Substitutions in a minibinder against a bacterial aminopeptidase

Target, a bacterial aminopeptidase: MQETTRHLKKWISLPGLSGAEAPLREAIQAAWKPLTDEISASAMGSLHALKKGSGPSPRPSIMVSTHMDAIGLMVSAVEQEWLRVTQIGWVDARILPGQPVLVHAQRDLPGVVVQPAAHLLPPSEQDGPVSLDQLLVDTGLPAAELQELVSVGDFISFSQPWMDLAGETLAGHSLDNRASVAALTHCLEILQTREHAWDVWAVASVQEEIGHFGAATSAYQLRPSLAMAVDVTFATGPGTADPNTFALKSGPALGWSPVLHPALFQRVRAAAERLEIPYSKEIMTGLTHTDADDLQVAAEGIPTMLVSIPLRYMHTPVEVVALKDIERTGRLLAEFICQLDPNALETITWDE

Starting binder: SRYSNRRLIKRLVIRDEDGNIIVAKVYEDGKVLIAVLTEDGVAIIGSEGMPFEDALEIVKEQLEEFKDDPKLAKLAKRKIEHLKKLEEELR

Predicted starting complex, target first:
């Protein structure tokens, strides 16, 4: 787990916005290449790594999808000495004022997200929620130089450094969903010394934060027999007495939804119980809003499951996870995969 | 920018009828990064760009896949319209 934590800290120090994942993809590929038999990128830029099973050919396969892309901002206008922005993915604007950013223009420019003082705003906006269209990025450059260097469509990434918090917790940006990439990486490390009958497709998908396009195309290309999405969910925190949240350090949340396969739920739960890993049941009444939604309808319909890591302050540059929940998720994935015997599909596949 | 080692040879910025901003970045290897900036956010086609025909094919496949969901089918059709406008401007 020390190696996986070191990878995660490196990954959350890199840009990797939806549509511009390459720096992160290269770093993940370097970590996965020694752990897998074949590795490539899809036409859309999703990373596909095959770990071959030991069962007789033809082997069924499981696709384990994590998304590598992160939320961020994009320049929508260059106005005098300031940049106007719009969001990549959904970004919680309430925490953005004061955040450091990096503007990826002709060269990388440090910047800070700013808002005019409250008394300088129109009266209708002085007491309302922070709106993204009221925010600006200040690079400190005079207007002529800014207009020369920065153009509409330039990416802006959050540059808040990660921080070790007390209690084996990690704060930073892009832990949604690089924490899940770390869990899958830990799974692949465990599988180095454990026999598994099925082929495993480890996937770091692109563009989840803007519509799940990477996972859908990967499922079409790879045609797996089963799919697993690994993502994050809302952790319990101060002011979140909502019963639909999950405490940090409480283990993975196992998805339960009409679009997820109940036989896979039972197998994942059994794996958690064999490992004595704490877990929760996450009940959703419809779509999961993860890669799982696209995976379950791909091709002929793929039996799909979702496992989620509790995360605080989702869709902000200052998310928080427990390292133990990442470790437990990686172990859970490996145990679940190792328990797939060659005939397991006969009890999982839907009759149509 | 560190997002690309490729030289940008052309940037197109156009508006659609709804006031959205359509940006295309054309790189020396012939790949195109396409973004549509809306009031609600950004829709992006391709990671680090892709050949234009590949982007169009992906969106056509989405249209067929989503034909029975009115919201998603409408989104896919809008993406095709944006790609066609860009194709005309890139000539």
């Amino acid at each position: 787990m020390q190696e996986t934590t070191r990878h995660l800290k490196k990954w959350i120090s890199l840009p990797g916005l939806s549509g511009a994942e390459a720096p992160l993809r290269e770093a993940i590929q370097a970590a996965w290449k020694p752990l897998t038999d074949e590795i490539s990128a899809s036409a859309m830029g999703s990373l596909h790594a095959l770990k071959k099973g030991s069962g007789p050919s033809p082997r069924p396969s499981i696709m384990v999808s994590t998304h590598m892309d992160a939320i961020g901002l994009m320049v929508s206008a260059v106005e005098q000495e300031w940049l106007r922005v719009t969001q990549i993915g959904w970004v919680d604007a309430r925490i953005l004022p004061g955040q450091p950013v990096l503007v990826h223009a002709q060269r990388d420019l440090p910047g800070v997200v700013v808002q005019p003082a409250a008394h300088l705003l129109p009266p209708s906006e002085q007491d309302g929620p922070v709106s993204l269209d009221q925010l600006l990025v200040d690079t400190g450059l005079p207007a002529a130089e800014l207009q020369e260097l920065v153009s509409v469509g330039d990416f802006i990434s959050f540059s808040q450094p990660w921080m070790d918090l007390a209690g084996e917790t990690l704060a930073g940006h892009s832990l949604d969903n690089r924490a899940s990439v770390a869990a899958l990486t830990h799974c692949l490390e465990i599988l180095q010394t454990r026999e598994h009958a099925w082929d495993v497709w480890a996937v770091a998908s692109v563009q989840e934060e803007i519509g799940h396009f990477g996972a859908a195309t990967s499922a079409y290309q790879l045609r797996p027999s089963l799919a697993m999405a690994v993502d994050v969910t809302f952790a319990t925190g101060p002011g979140t007495a909502d019963p639909n949240t999950f405490a940090l350090k409480s283990g993975p949340a196992l998805g339960w939804s009409p679009v997820l396969h109940p036989a896979l739920f039972q197998r994942v739960r059994a794996a958690a119980e064999r490992l004595e890993i704490p877990y929760s049941k996450e009940i959703m009444t419809g779509l999961t809003h993860t890669d799982a939604d696209d995976l379950q309808v791909a091709a002929e319909g793929i039996p799909t499951m979702l496992v989620s890591i509790p995360l605080r302050y989702m869709h902000t540059p200052v998310e928080v996870v427990a390292l133990k929940d990442i470790e437990r998720t990686g172990r859970l994935l490996a145990e679940f995969i190792c328990q797939l015997d060659p005939n397991a599909l006969e009890t999982i596949t839907w009759d149509e | 920018s560190r997002y690309s080692n490729r030289r940008l040879i052309k940037r197109l910025v156009i508006r659609d009828e709804d006031g959205n901003i359509i940006v295309a970045k054309v790189y020396e290897d012939g790949k195109v990064l396409i973004a549509v900036l809306t009031e609600d956010g950004v829709a992006i086609i391709g990671s680090e760009g892709m050949p234009f025909e590949d982007a169009l094919e992906i969106v056509k496949e989405q249209l067929e896949e989503f034909k029975d969901d009115p919201k998603l089918a409408k989104l896919a059709k809008r993406k095709i319209e944006h790609l066609k406008k860009l194709e005309e401007e890139l000539r």

All structures and binding outcomes described here were computed, and none was measured in an assay.

Round 1. Taken together, I45K/E48K/E65D/K79N appeared to strongly disfavor binding, and no reliable pose was predicted. Binder Glu48 had formed a salt bridge with target Arg25, so lysine there probably replaced attraction with repulsion. Binder Lys79 had rested against target Phe213, whereas the other two positions had made little contact. The starting design remained the current lead.

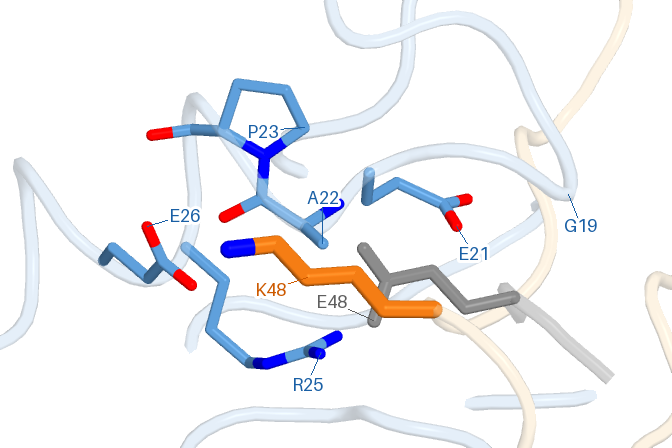
E48K overlaid on the earlier pose near target Gly19, Ala22 and Arg25, with the old side chain gray, the new one orange and target residues blue. Here and below, any dashes link polar atoms that lie close in one sampled model; the text follows the consensus of the predictions, so the two can differ.

Round 2. S1N/L37Y/E39L/E48D, compared with the current lead, was predicted to reduce affinity sharply, leaving the pose uncertain. Binder Leu37 had lain against target Met74, Ser76 and Thr86, where tyrosine may have been too bulky. Aspartate at binder position 48 kept the charge but may have been too short to reach target Arg25.

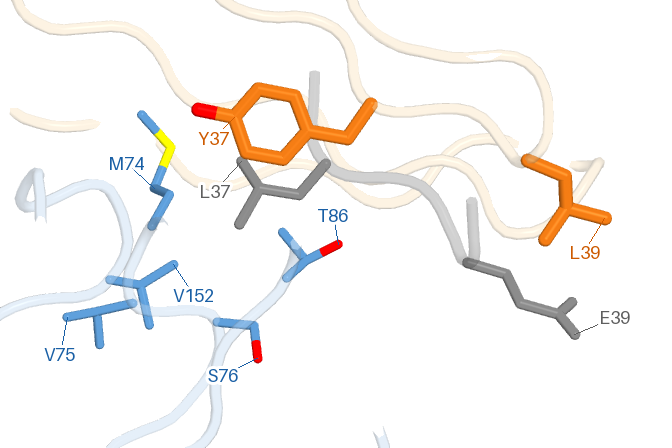
L37Y and E39L overlaid on the earlier pose near target Met74, Ser76 and Thr86.

Round 3. With R2Q/Y3H/I44R/E48P introduced, the predicted verdict was severe impairment, with no dependable pose. Binder Tyr3 had covered target Pro15, Ala20, Pro23, His104 and Phe155, while binder Ile44 had met target Gly19, Phe155 and Ile210. Polar or charged replacements plausibly suited these largely nonpolar surfaces poorly. Proline at binder position 48 also removed the acid that had paired with target Arg25.

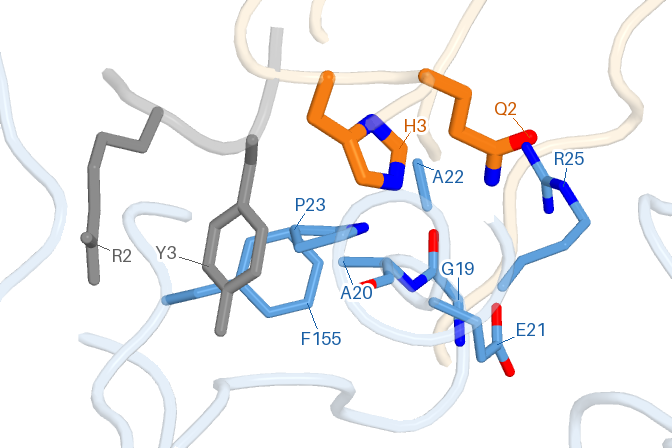
Y3H and R2Q overlaid on the earlier pose, with target Ala20, Pro23 and Phe155 drawn.

Round 4. V42L/Q62Y appeared to weigh heavily against binding, and the model could not place the binder with confidence. Binder Val42 had touched target Met74 and Ile88 and shared a backbone hydrogen bond with target Gln87, a close fit that leucine may have disturbed. Binder Gln62 had contacted target Phe213, so its enlargement could equally have been responsible.

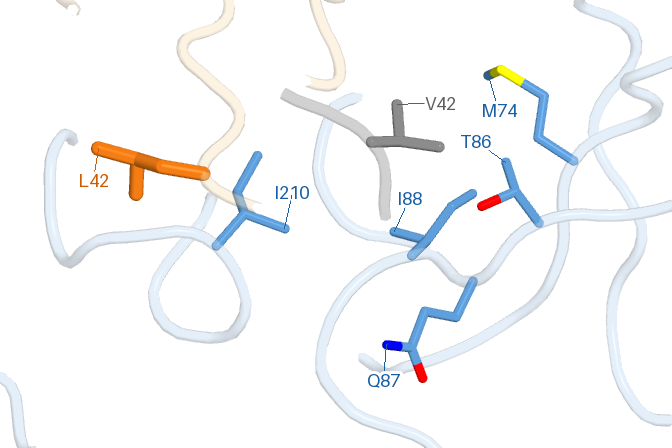
V42L overlaid on the earlier pose near target Met74, Gln87 and Ile88.

Round 5. Y3L/M50K/I58L/E65R was predicted to reduce affinity relative to the current lead. Binder Leu3 kept the tyrosine's partners, and binder Arg65 gained a salt bridge with target Asp294. At target Met44, however, the contact from binder position 58 disappeared and a charged lysine replaced binder Met50. Poorer nonpolar cover of that methionine may have outweighed the new ion pair.

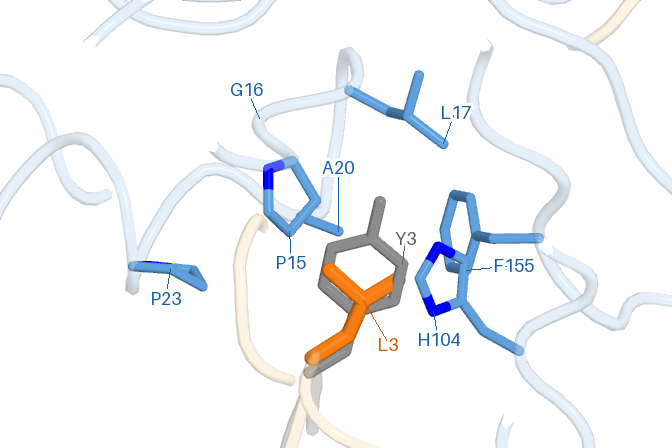
Y3L beside target Pro15, Ala20, Pro23, His104 and Phe155.

Round 6. For L37F/E39Y, the computed verdict was a large impairment, and the pose was unresolved. As in round 2, an aromatic ring replaced binder Leu37, again suggesting limited room by target Met74, Ser76 and Thr86. Binder Glu39 had only grazed target Thr86, but it changed in both rounds, so the causes could not be separated.

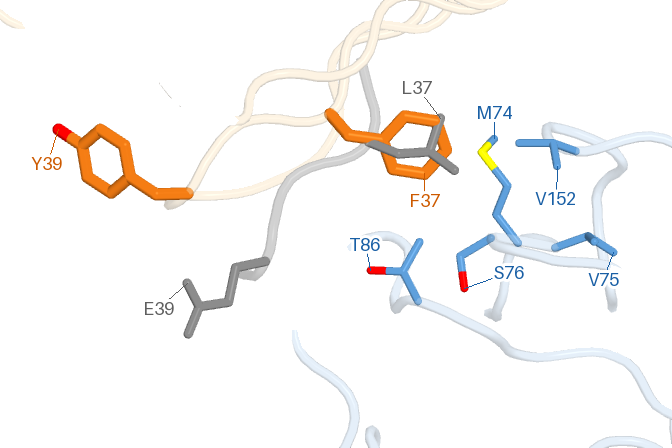
L37F and E39Y with target Met74, Ser76 and Thr86.

Round 7. E48V/Q62L appeared strongly unfavorable for binding and yielded no trustworthy pose. Valine at binder position 48 could not pair with target Arg25, which offered a likely explanation. The replacement of binder Gln62, beside target Phe213, may also have contributed.

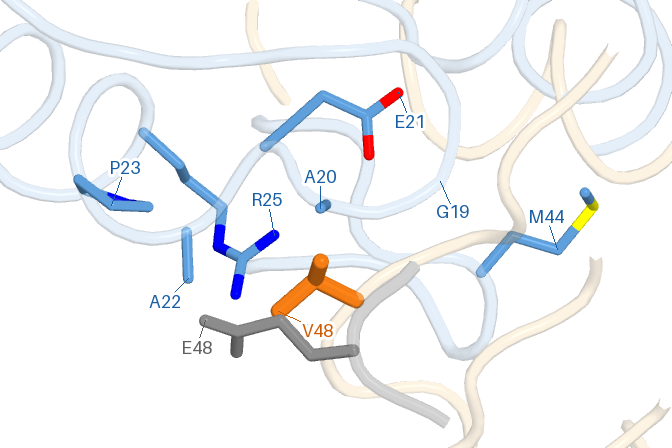
E48V overlaid on the earlier pose near target Gly19, Ala22 and Arg25.

Round 8. V23M/E39V was expected to lower affinity far below that of the current lead, and no clear pose emerged. Binder Val23 had sat against target Val152 and Gly153, where a longer methionine might not fit. Binder Glu39 had now been replaced in three large predicted losses, although its faint contact did not explain them.

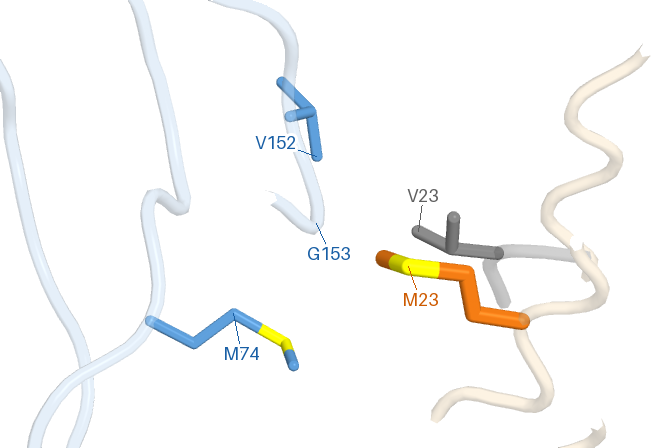
V23M overlaid on the earlier pose near target Met74, Val152 and Gly153.

Round 9. With L37P/I44W/S47P/E48W, the predicted verdict was major impairment, without a credible pose. Proline at binder position 37 probably distorted the strand next to the backbone hydrogen bond between binder Thr38 and target Thr86. The other substitutions put a very large ring at binder position 44 and removed the side chains that had bonded to target Glu21 and Arg25.

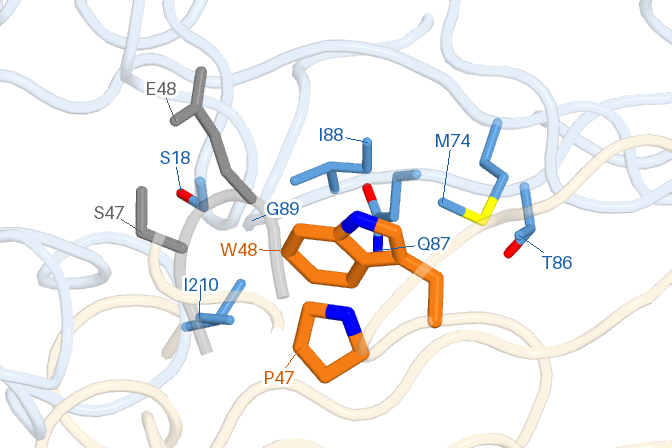
E48W and S47P overlaid on the earlier pose, with target Met74, Ile88 and Ile210 drawn.

Round 10. Together, L33Y/V42I/G46F/E48R appeared to disfavor binding greatly, leaving the binder's placement in doubt. Arginine at binder position 48 would be expected to repel target Arg25. The other substitutions added a hydroxyl where binder Leu33 had met target Phe155, enlarged binder Val42 and replaced a flexible loop glycine. Their separate effects were unknown.

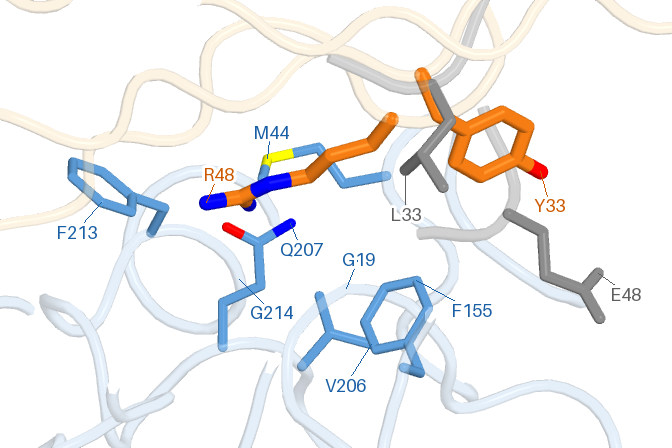
E48R and L33Y overlaid on the earlier pose, with target Gly19, Met44 and Phe155 drawn.

Round 11. I44F/E65A was predicted to roughly preserve affinity. Binder Phe44 kept the isoleucine's partners and added target Ser18, Met74 and Ile88, while binder Ser47 gained a hydrogen bond to the backbone of target Met44. Binder Ala65 made no lasting contact. The site seemed to accept a phenyl ring, but the added contacts brought no net predicted gain, and the current lead was unchanged.

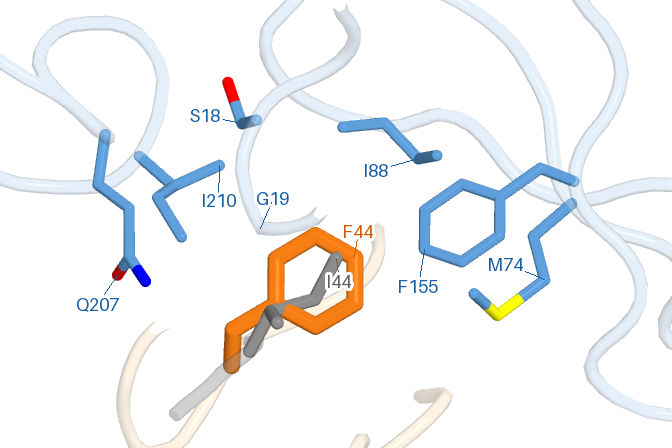
I44F among target Ser18, Gly19, Met74, Ile88, Phe155 and Ile210.

Round 12. For Y3L/E65R/L72Y/K79R, the predicted verdict was improvement, and this variant became the current lead. Binder Leu3 retained the same five partners, binder Arg65 lay against target Tyr220, and binder Tyr72 brushed target Gly211, His212 and Asp294. Binder position 79 lost its contact with target Phe213. Round 5 had also included Y3L/E65R, so the difference presumably came from adding L72Y/K79R, keeping binder Met50 and Ile58, or both.

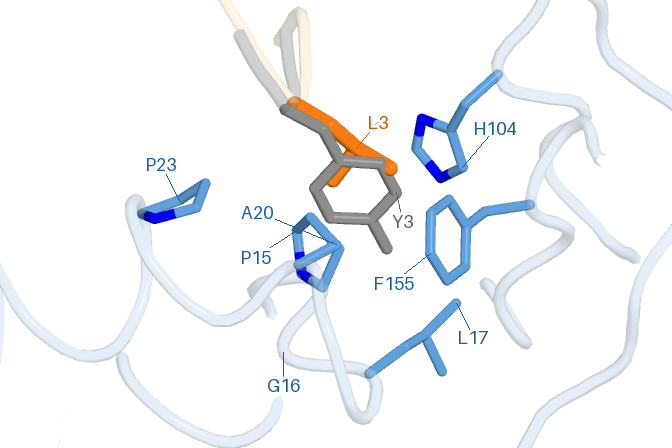
Y3L with target Pro15, Ala20, Pro23, His104 and Phe155.

Round 13. L3F/L33I/R65W/F66H appeared to disfavor binding and was not retained. Binder Phe3 no longer reached target Pro23, and binder Trp65 lost the arginine's contact with target Tyr220. Binder Ile33 still touched target Phe155, and binder position 66 stayed off the interface. The two lost contacts may have accounted for the decline.

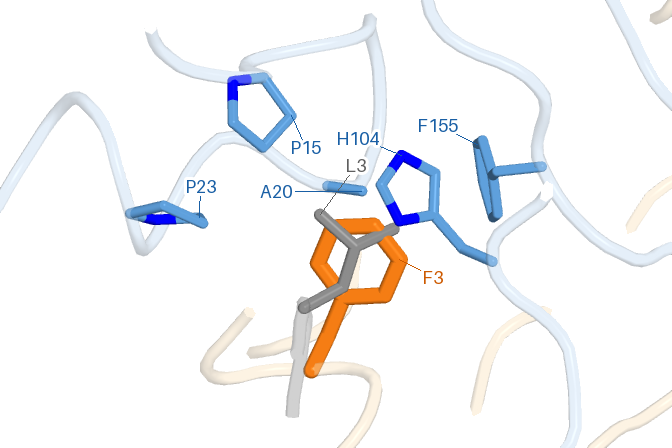
L3F near target Pro15, Ala20, Pro23, His104 and Phe155.

Round 14. K25E/L33S/A43M/Y72L, compared with the current lead, was predicted to weaken binding. Binder Glu25 lost the lysine's salt bridge with target Asp154 and its hydrogen bond to the backbone of target Gly153. Binder Ser33 lost target Phe155, and binder Leu72 lost the tyrosine's light contacts. Links to target Gly19 and Tyr220 also disappeared. New contacts, including binder Met43 against target Ile210, apparently did not compensate.

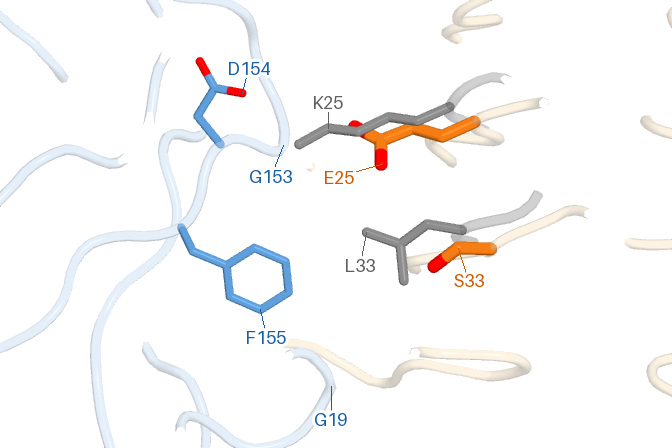
K25E and L33S near target Gly153, Asp154 and Phe155.

Round 15. With V23D/K25R/G46A/S47M, the computed verdict was severe impairment, and no convincing pose was found. Aspartate at binder position 23 placed a charge at a nonpolar contact with target Val152, close in sequence to the acidic target Asp154, which was probably costly. Binder Arg25 conserved the positive charge, whereas binder Met47 lacked the hydroxyl that had bonded to target Glu21.

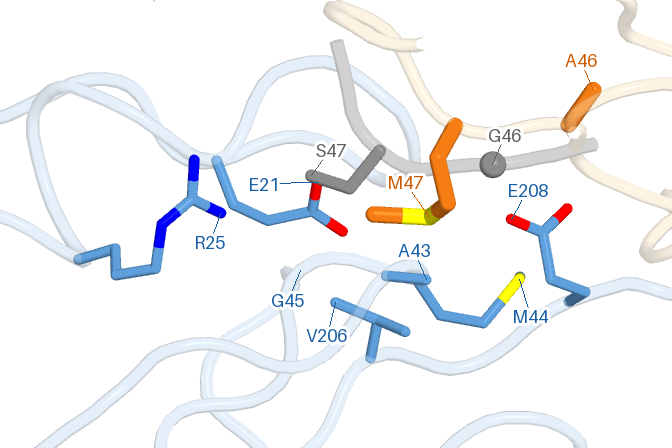
S47M and G46A overlaid on the earlier pose near target Glu21, Arg25 and Met44.

Round 16. L33F/A76L appeared to favor binding and was carried forward. Binder Phe33 kept target Phe155 and also reached target Met74, plausibly filling that hydrophobic surface better. Binder Gly46 gained a backbone hydrogen bond to target Gln207, and binder Ser47 settled against target Met44. Binder Ile44 lost target Phe155, and binder Glu48 lost its backbone bond to target Gly19. Binder Leu76 made no steady target contact, but an indirect contribution could not be excluded.

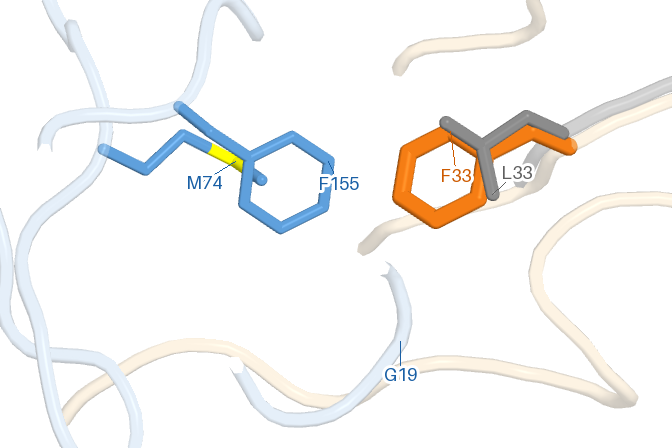
L33F beside target Gly19, Met74 and Phe155.

The best design carried Y3L/L33F/E65R/L72Y/A76L/K79R, from rounds 12 and 16. It was predicted to bind far better than the starting design, with a confidently modelled interface.

Final binder: SRLSNRRLIKRLVIRDEDGNIIVAKVYEDGKVFIAVLTEDGVAIIGSEGMPFEDALEIVKEQLERFKDDPKYAKLLKRRIEHLKKLEEELR

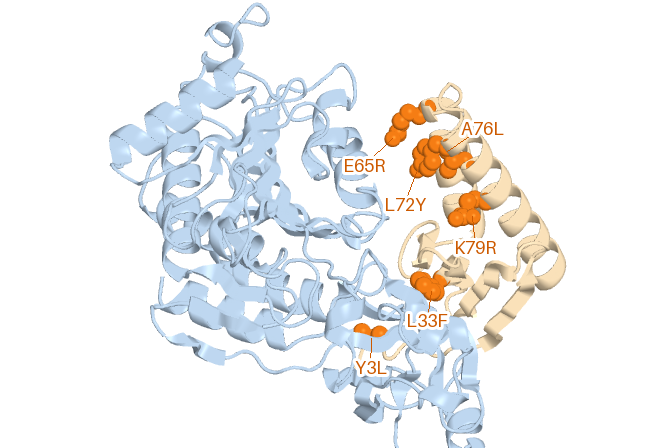
The final complex, with the target pale blue, the binder pale orange and side chains that differ from the start as orange spheres.

Overall, the predictions favored a hydrophobic binder sheet over target Met74, Ile88, Val152, Phe155 and Ile210. On the binder, this meant phenylalanine at position 33, compact aliphatic residues at 23, 35, 37 and 42, and isoleucine or phenylalanine at 44. Binder Leu3 covered the patch around target Pro15 and Pro23, and backbone hydrogen bonds from binder positions 38, 40 and 42 held target Thr86 and Gln87.

The predictions also favored complementary charges, with binder Arg11 and Lys25 facing target Asp154, and binder Glu48 facing target Arg25. Every variant that replaced Glu48, even with aspartate, fared far worse in the predictions. Changes to avoid on the binder included charge reversals at 25 and 48, charges at 23 and 44, aromatic residues or proline at 37, larger residues at 42, and replacement of Glu39, Gly46, Ser47 or Gln62. Because no substitution was tested alone, each preference remained an inference from combined changes.